# Mutating a nanobody against trigger factor

A phenylalanine set in a strand marked the binding site on trigger factor, a ribosome-associated chaperone, here from Pseudomonadota. The site also held aliphatic, polar and charged side chains, and the starting binder was a 116-residue nanobody.

Target sequence: MNAQHPVPPARKLADFEGHWSLTRDIVHENGPPAFFEGEAHWTPQGDNLAYLEAGLLTVKGLAPIQGERRYLWGPDLTVYFEDGRVFHHVPARGGPVSHWCDPDQYDGRYDFTHWPSFEVEWQVSGPRKAYRMTSTYRRV

Starting nanobody: QVQLQESGGGLVQPGGSLRLSCAASGDVASINVMGWYRQSPGKQRELVATINKDGITNHVYSVKGRFTISRENAKNAWYLQMNSLKPEDTGVYYCHAIDRRVEESWGQGTQVTVSS

This is the structural model for those sequences.
Amino acid sequence: MNAQHPVPPARKLADFEGHWSLTRDIVHENGPPAFFEGEAHWTPQGDNLAYLEAGLLTVKGLAPIQGERRYLWGPDLTVYFEDGRVFHHVPARGGPVSHWCDPDQYDGRYDFTHWPSFEVEWQVSGPRKAYRMTSTYRRV
Amino acid sequence: QVQLQESGGGLVQPGGSLRLSCAASGDVASINVMGWYRQSPGKQRELVATINKDGITNHVYSVKGRFTISRENAKNAWYLQMNSLKPEDTGVYYCHAIDRRVEESWGQGTQVTVSS
Repeated sequence: MNAQHPVPPARKLADFEGHWSLTRDIVHENGPPAFFEGEAHWTPQGDNLAYLEAGLLTVKGLAPIQGERRYLWGPDLTVYFEDGRVFHHVPARGGPVSHWCDPDQYDGRYDFTHWPSFEVEWQVSGPRKAYRMTSTYRRV
Repeated sequence: QVQLQESGGGLVQPGGSLRLSCAASGDVASINVMGWYRQSPGKQRELVATINKDGITNHVYSVKGRFTISRENAKNAWYLQMNSLKPEDTGVYYCHAIDRRVEESWGQGTQVTVSS
């Protein structure tokens, strides 16, 4: 590497548009691990992209459980819940994010260093939950 | 979000009975799977029983015929009736829920102690 670490490219909203495979490892502080496998889509909605993920959660002892999550991603990489509340702002070059969802703290990180594959990690901590999620996205 | 609160734990003699209750609040309409886990000292939490929103139940082998999970939709609650209790049933019992986003929620736990 040179004397200065190369500056990673800034991501733009359009970079996410399309169809992605998604895997998610979930590690609880005190509970069985879980694994989610599915797909994620960013599709145009006005100036935004509508995010949908859908797939199956596997937890030891349970039949697979279907689930989905929906968000809206704006041109400035602000991510919104379906009701319009801000979830977080994605750093264009990757890096840390956070969200307070009383009583739980969500501390996340985006890693774009292997683009077009990328990872998102969330550490969730609160009075009754403590887990880490590592989500890996790959273009389909 | 979903918040869960257990009650009904305690000390009981072998062969006795207890009924655990879990009350759910918050986004309760989103709950797909309801259940109970338990944790013995030095072990990880293990599944005990589940009930889904269609009323289909599952009980682990070690509690079949002795424990029964049930729910009361009007109160957003589910229950674990524990009969014929054994010392090996001793532990902290946690209610558990999985919603449509596959988010897991846990209660704080209630102690069950089965001792002569």

All structures and outcomes here were computed by a predictive model, so real binding may differ. Numbering is sequential along each chain and follows no antibody scheme. Each mutant was made from, and compared with, the parent, meaning the best design so far.

1. The CDR3 mutation p.Ile98Val left predicted affinity about the same. Valine, though one carbon smaller, still lay against target Ile65, and binder Trp106 gained contact with target Pro32. The parent kept Ile98.

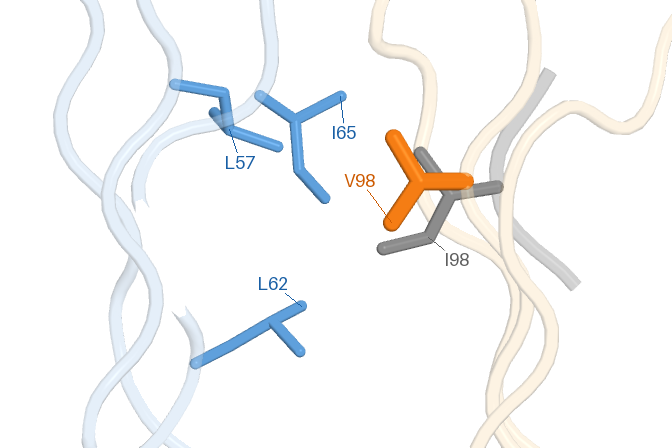
The p.Ile98Val mutation with target Leu57, Leu62 and Ile65, showing the old side chain in gray, the new in orange and target residues in blue. Here and below, any dashes link polar atoms that lie close in one sampled model; the text goes by what most predictions agree on, which may be fewer bonds.

2. The pair p.Ile56Ser/p.Glu104Gln was favored by the calculation and became the parent. Neither residue at CDR2 position 56 steadily touched the target. In CDR3, Gln104 dropped the negative charge but, like glutamate, rested on target His28 and hydrogen-bonded to it. Binder Val102 gained contact with target Gly67, while binder Glu103 lost its hydrogen bond to target Tyr131. These contacts did not clearly explain the gain.

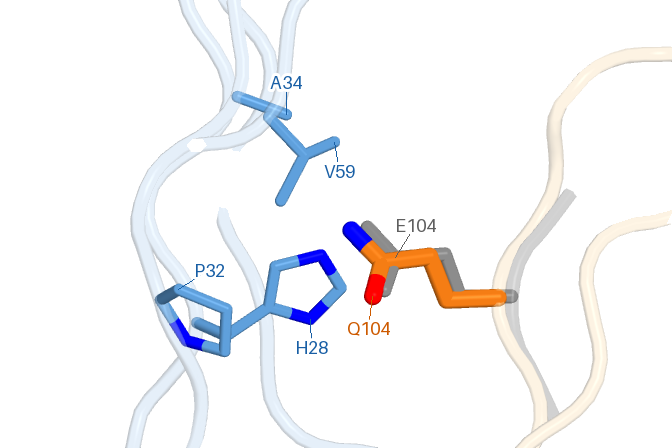
The p.Glu104Gln mutation with target His28, Pro32, Ala34 and Val59.

3. With p.Arg100Phe/p.Val102Tyr in CDR3, predicted affinity was lower, and the parent stayed. Position 100 kept its backbone hydrogen bond to target Glu68. Valine at 102 had touched target Phe36, Leu57 and Gly67; tyrosine also reached Glu68 and Arg69 and hydrogen-bonded to the target backbone. The added contacts did not account for the decline, and neither mutation could be singled out.

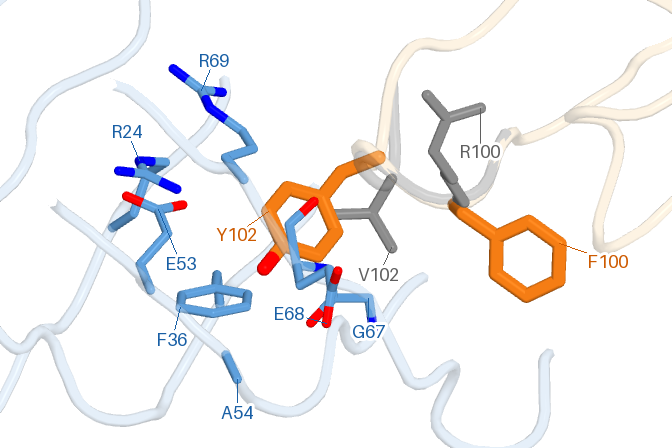
The p.Arg100Phe/p.Val102Tyr mutations with target Phe36, Gly67, Glu68 and Arg69.

4. The single mutation p.Val102Phe was disfavored by the calculation and dropped. The ring kept valine's partners and added target Glu68, and new polar contacts formed elsewhere. The patch around target Phe36 may accommodate an aliphatic side chain more comfortably than a rigid ring.

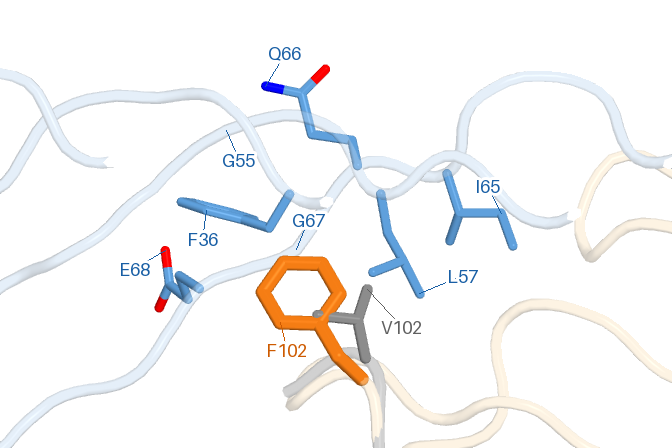
The p.Val102Phe mutation with target Phe36, Leu57, Gly67 and Glu68.

5. In CDR1, p.Val33Tyr made little difference to predicted affinity. Valine had touched target Ile65, and tyrosine extended to Leu62 as well. Covering more of this hydrophobic surface brought no evident benefit, so Val33 remained.

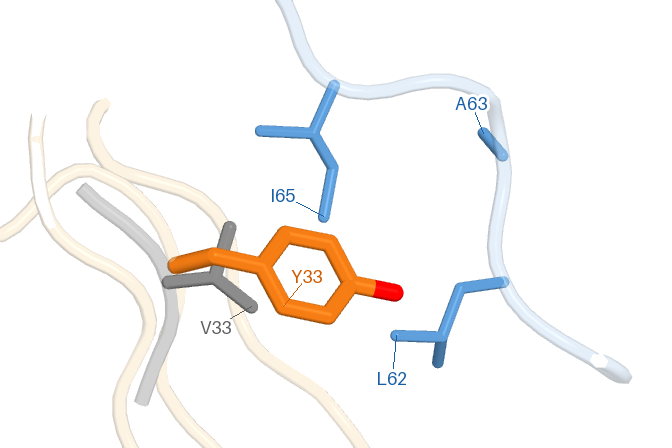
The p.Val33Tyr mutation with target Leu62, Ala63 and Ile65.

6. For p.Glu103His in CDR3, predicted affinity was lower. Glutamate's salt bridge to target Arg69 gave way to a hydrogen bond and packing against the same arginine. Histidine is mostly uncharged, so losing the charge pair was a likely cause. The parent was retained.

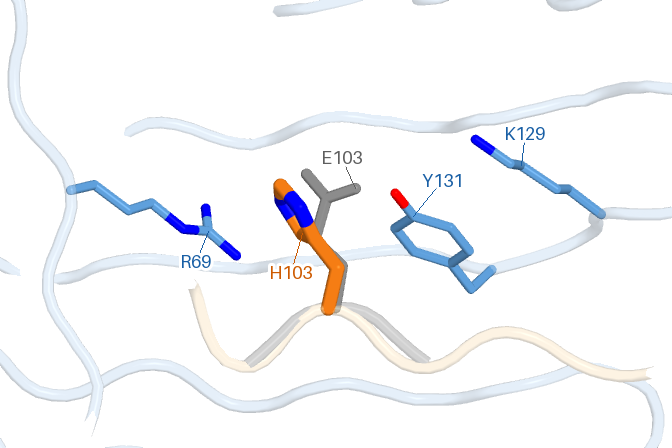
The p.Glu103His mutation with target Arg69, Lys129 and Tyr131.

7. The mutant p.Asn58Ile/p.Glu103Asp/p.Gln104Phe had higher predicted affinity and became the parent. In CDR2, Asn58 had only grazed target Gly61, whereas isoleucine settled against target Leu62. The shorter Asp103 preserved the salt bridge to target Arg69. Phe104 gave up the hydrogen bond to target His28 but lay against that residue, Pro32, Leu57 and Val59. Added hydrophobic contact plausibly helped, though no mutation was tested alone.

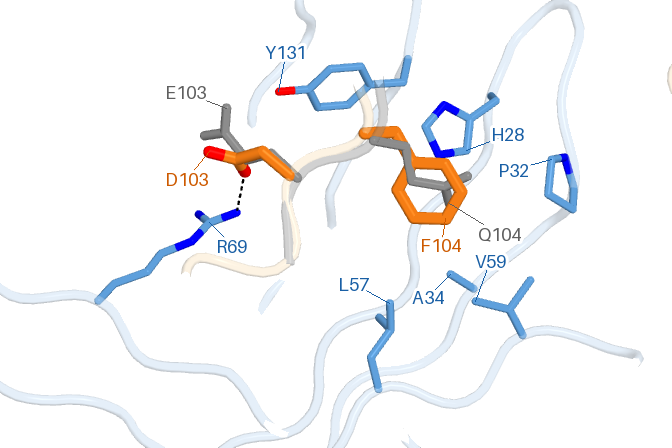
The p.Glu103Asp/p.Gln104Phe mutations with target His28, Pro32, Leu57, Val59 and Arg69.

8. The mutation p.Ile98Gln was strongly disfavored by the calculation and discarded. Isoleucine had rested on target Ile65, but the mutant could not be placed reliably, leaving its contacts unknown. Since valine had been tolerated, a polar amide probably suited this nonpolar surface poorly.

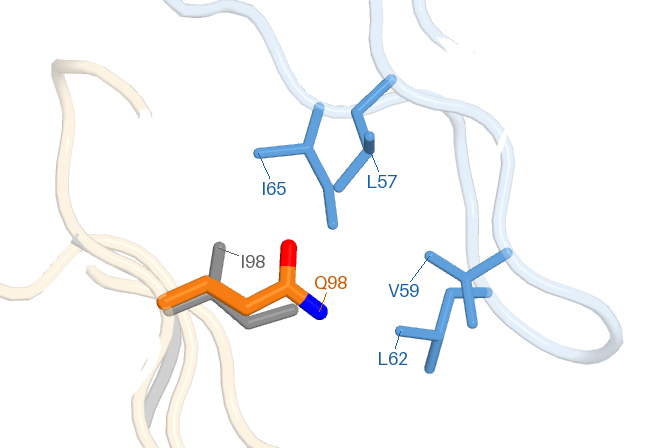
The p.Ile98Gln mutant laid onto the parent's pose, with target Leu57, Val59, Leu62 and Ile65.

9. With p.Val33Ala/p.Ile58Val/p.Phe104His, predicted affinity was far lower, and the parent stood. The original residues had touched target Ile65, Leu62 and the His28 patch, respectively. No dependable binding pose emerged for the mutant. Each mutation shrank a hydrophobic side chain or made it more polar, which together may have removed too much packing.

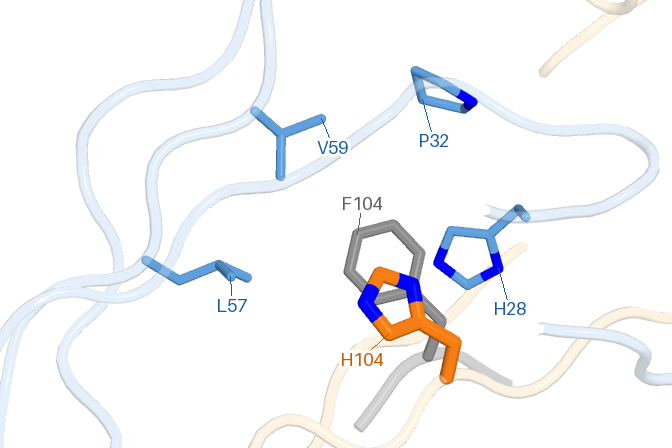
The p.Phe104His mutation with target His28, Pro32, Leu57 and Val59.

10. The CDR3 combination p.Ile98Phe/p.Arg101Lys/p.Phe104Leu was heavily disfavored by the calculation and set aside. In the parent, Arg101 had hydrogen-bonded to target Tyr71 and lain against target Arg69 despite their like charges, while Ile98 and Phe104 supplied hydrophobic contacts. The mutant's placement was too uncertain to show whether crowding at 98 or lost interactions at 101 or 104 mattered.

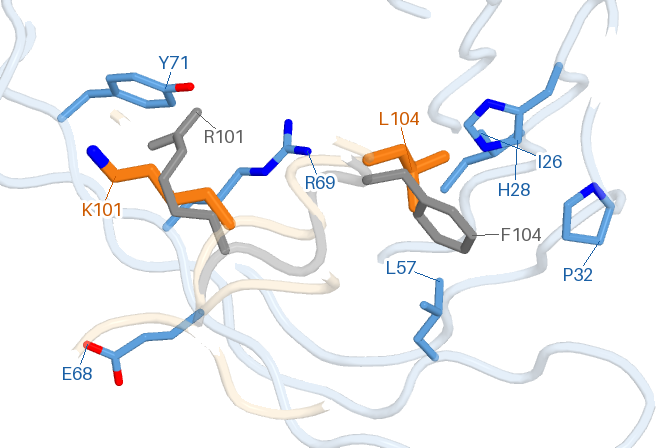
The p.Arg101Lys/p.Phe104Leu mutations laid onto the parent's pose, with target His28, Pro32, Arg69 and Tyr71.

11. For p.Val102Leu, predicted affinity was higher, and this mutant became the parent. Leucine kept valine's contacts with target Phe36, Leu57 and Gly67 and also reached target Ile65, which binder Ile98 no longer touched. A slightly longer branched side chain seemed to fill this patch without the bulk of a ring.

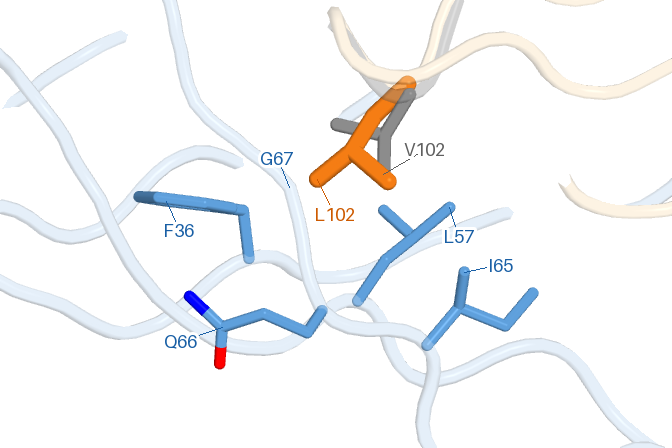
The p.Val102Leu mutation with target Phe36, Leu57, Ile65 and Gly67.

12. The mutation p.Arg100Lys was neither favored nor disfavored by the calculation, so Arg100 stayed. Both residues hydrogen-bonded to target Glu68 backbone to backbone, an interaction that does not directly involve the side chain.

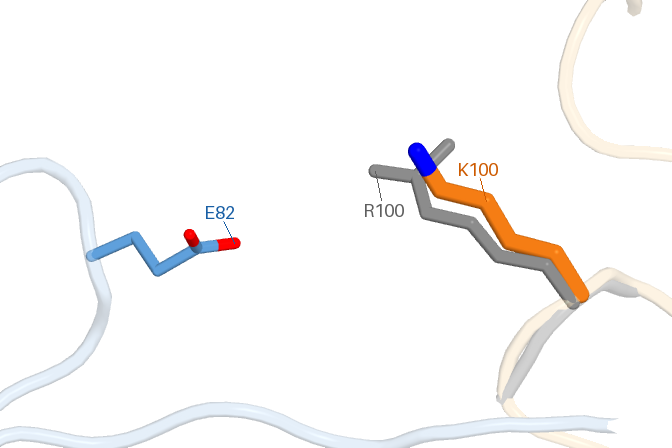
The p.Arg100Lys mutation with target Glu82.

13. The mutant p.Leu102Phe/p.Asp103Glu/p.Phe104Met had much lower predicted affinity and was not kept. Phe102 lost target Ile65 while picking up Gln66 and Glu68. Met104 held only target His28, letting go of Pro32 and Leu57. Glu103 kept the bridge to target Arg69 and added one to Lys129 and a hydrogen bond to Tyr131. These polar gains apparently could not offset a poorer hydrophobic fit.

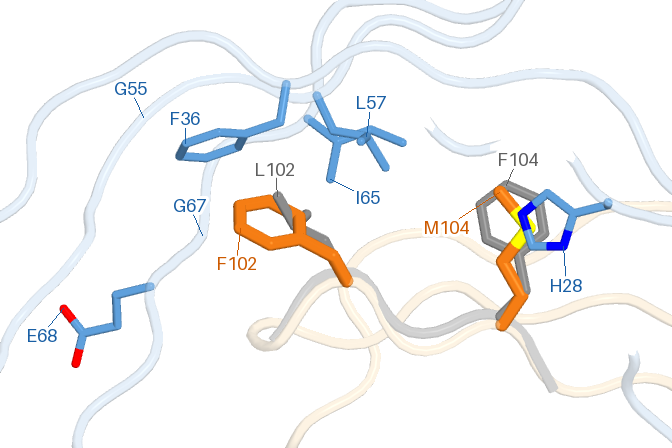
The p.Leu102Phe/p.Phe104Met mutations with target His28, Phe36, Leu57 and Ile65.

14. The pair p.Asn32Tyr/p.Leu102Met was strongly disfavored by the calculation, leaving the parent in place. In CDR1, Asn32 had brushed target Gln66, whereas tyrosine leaned on target Ile65. Met102 exchanged that isoleucine for target Glu68 and Arg69. Binder Asp103 lost its salt bridge, and binder Phe104 traded target Pro32 for Ile26 and Ala34. This suggested a costly shift in CDR3, which either mutation might have caused.

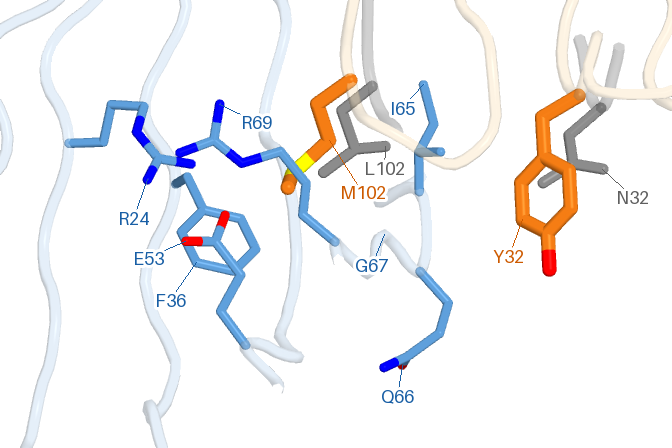
The p.Asn32Tyr/p.Leu102Met mutations with target Phe36, Ile65, Gln66 and Arg69.

15. In CDR1, p.Ala29Ser/p.Asn32Leu/p.Val33Leu left predicted affinity essentially unchanged and was not carried forward. Position 29 had no stable target contact before or after, and position 32 still only skimmed the surface. Leu33 touched target Ile65 more lightly than valine had, suggesting that this contact was peripheral.

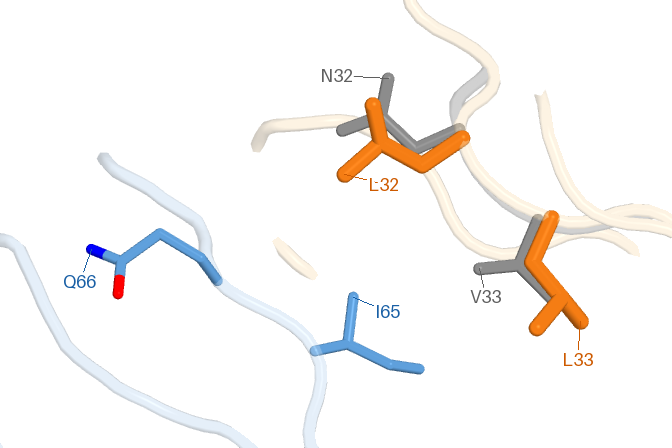
The p.Asn32Leu/p.Val33Leu mutations with target Ile65 and Gln66.

The best design was mutant 11, which carried p.Ile56Ser/p.Asn58Ile/p.Val102Leu/p.Glu103Asp/p.Glu104Phe relative to the start. Its predicted affinity was far higher than that of the starting nanobody, and its interface was modelled with confidence.

Final nanobody: QVQLQESGGGLVQPGGSLRLSCAASGDVASINVMGWYRQSPGKQRELVATINKDGSTIHVYSVKGRFTISRENAKNAWYLQMNSLKPEDTGVYYCHAIDRRLDFSWGQGTQVTVSS

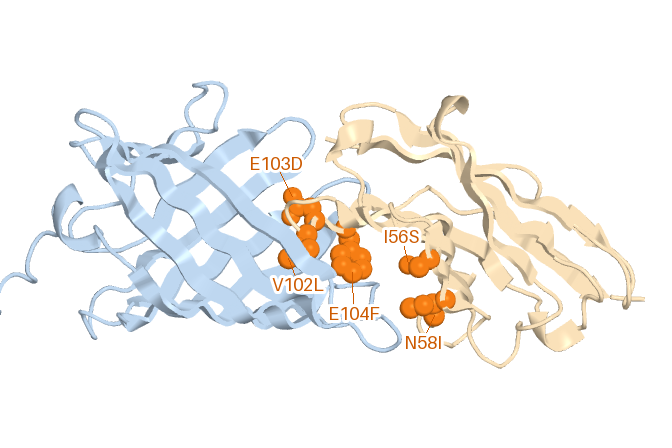
The final complex, with the target in pale blue, the binder in pale orange and side chains that differ from the start as orange spheres.

The predictions favored an interface carried by CDR3: leucine at 102 against target Phe36, Leu57 and Ile65, an acidic residue at 103 facing target Arg69, and a branched aliphatic residue at 98. Phenylalanine at 104, against target His28 and Pro32, and isoleucine at CDR2 position 58, against target Leu62, were favored too, though tested only in combination. Backbone hydrogen bonds from binder positions 100 and 101 held CDR3 along a target strand, with framework Tyr37, Arg45, Leu47 and Trp106 touching nearby loops.

The predictions argued against a polar amide at 98, an aromatic ring at 102, losing the charge at 103, and trimming several hydrophobic side chains at once. None of the mutants that altered CDR1 was favored, and extra contacts alone were a poor guide to predicted affinity.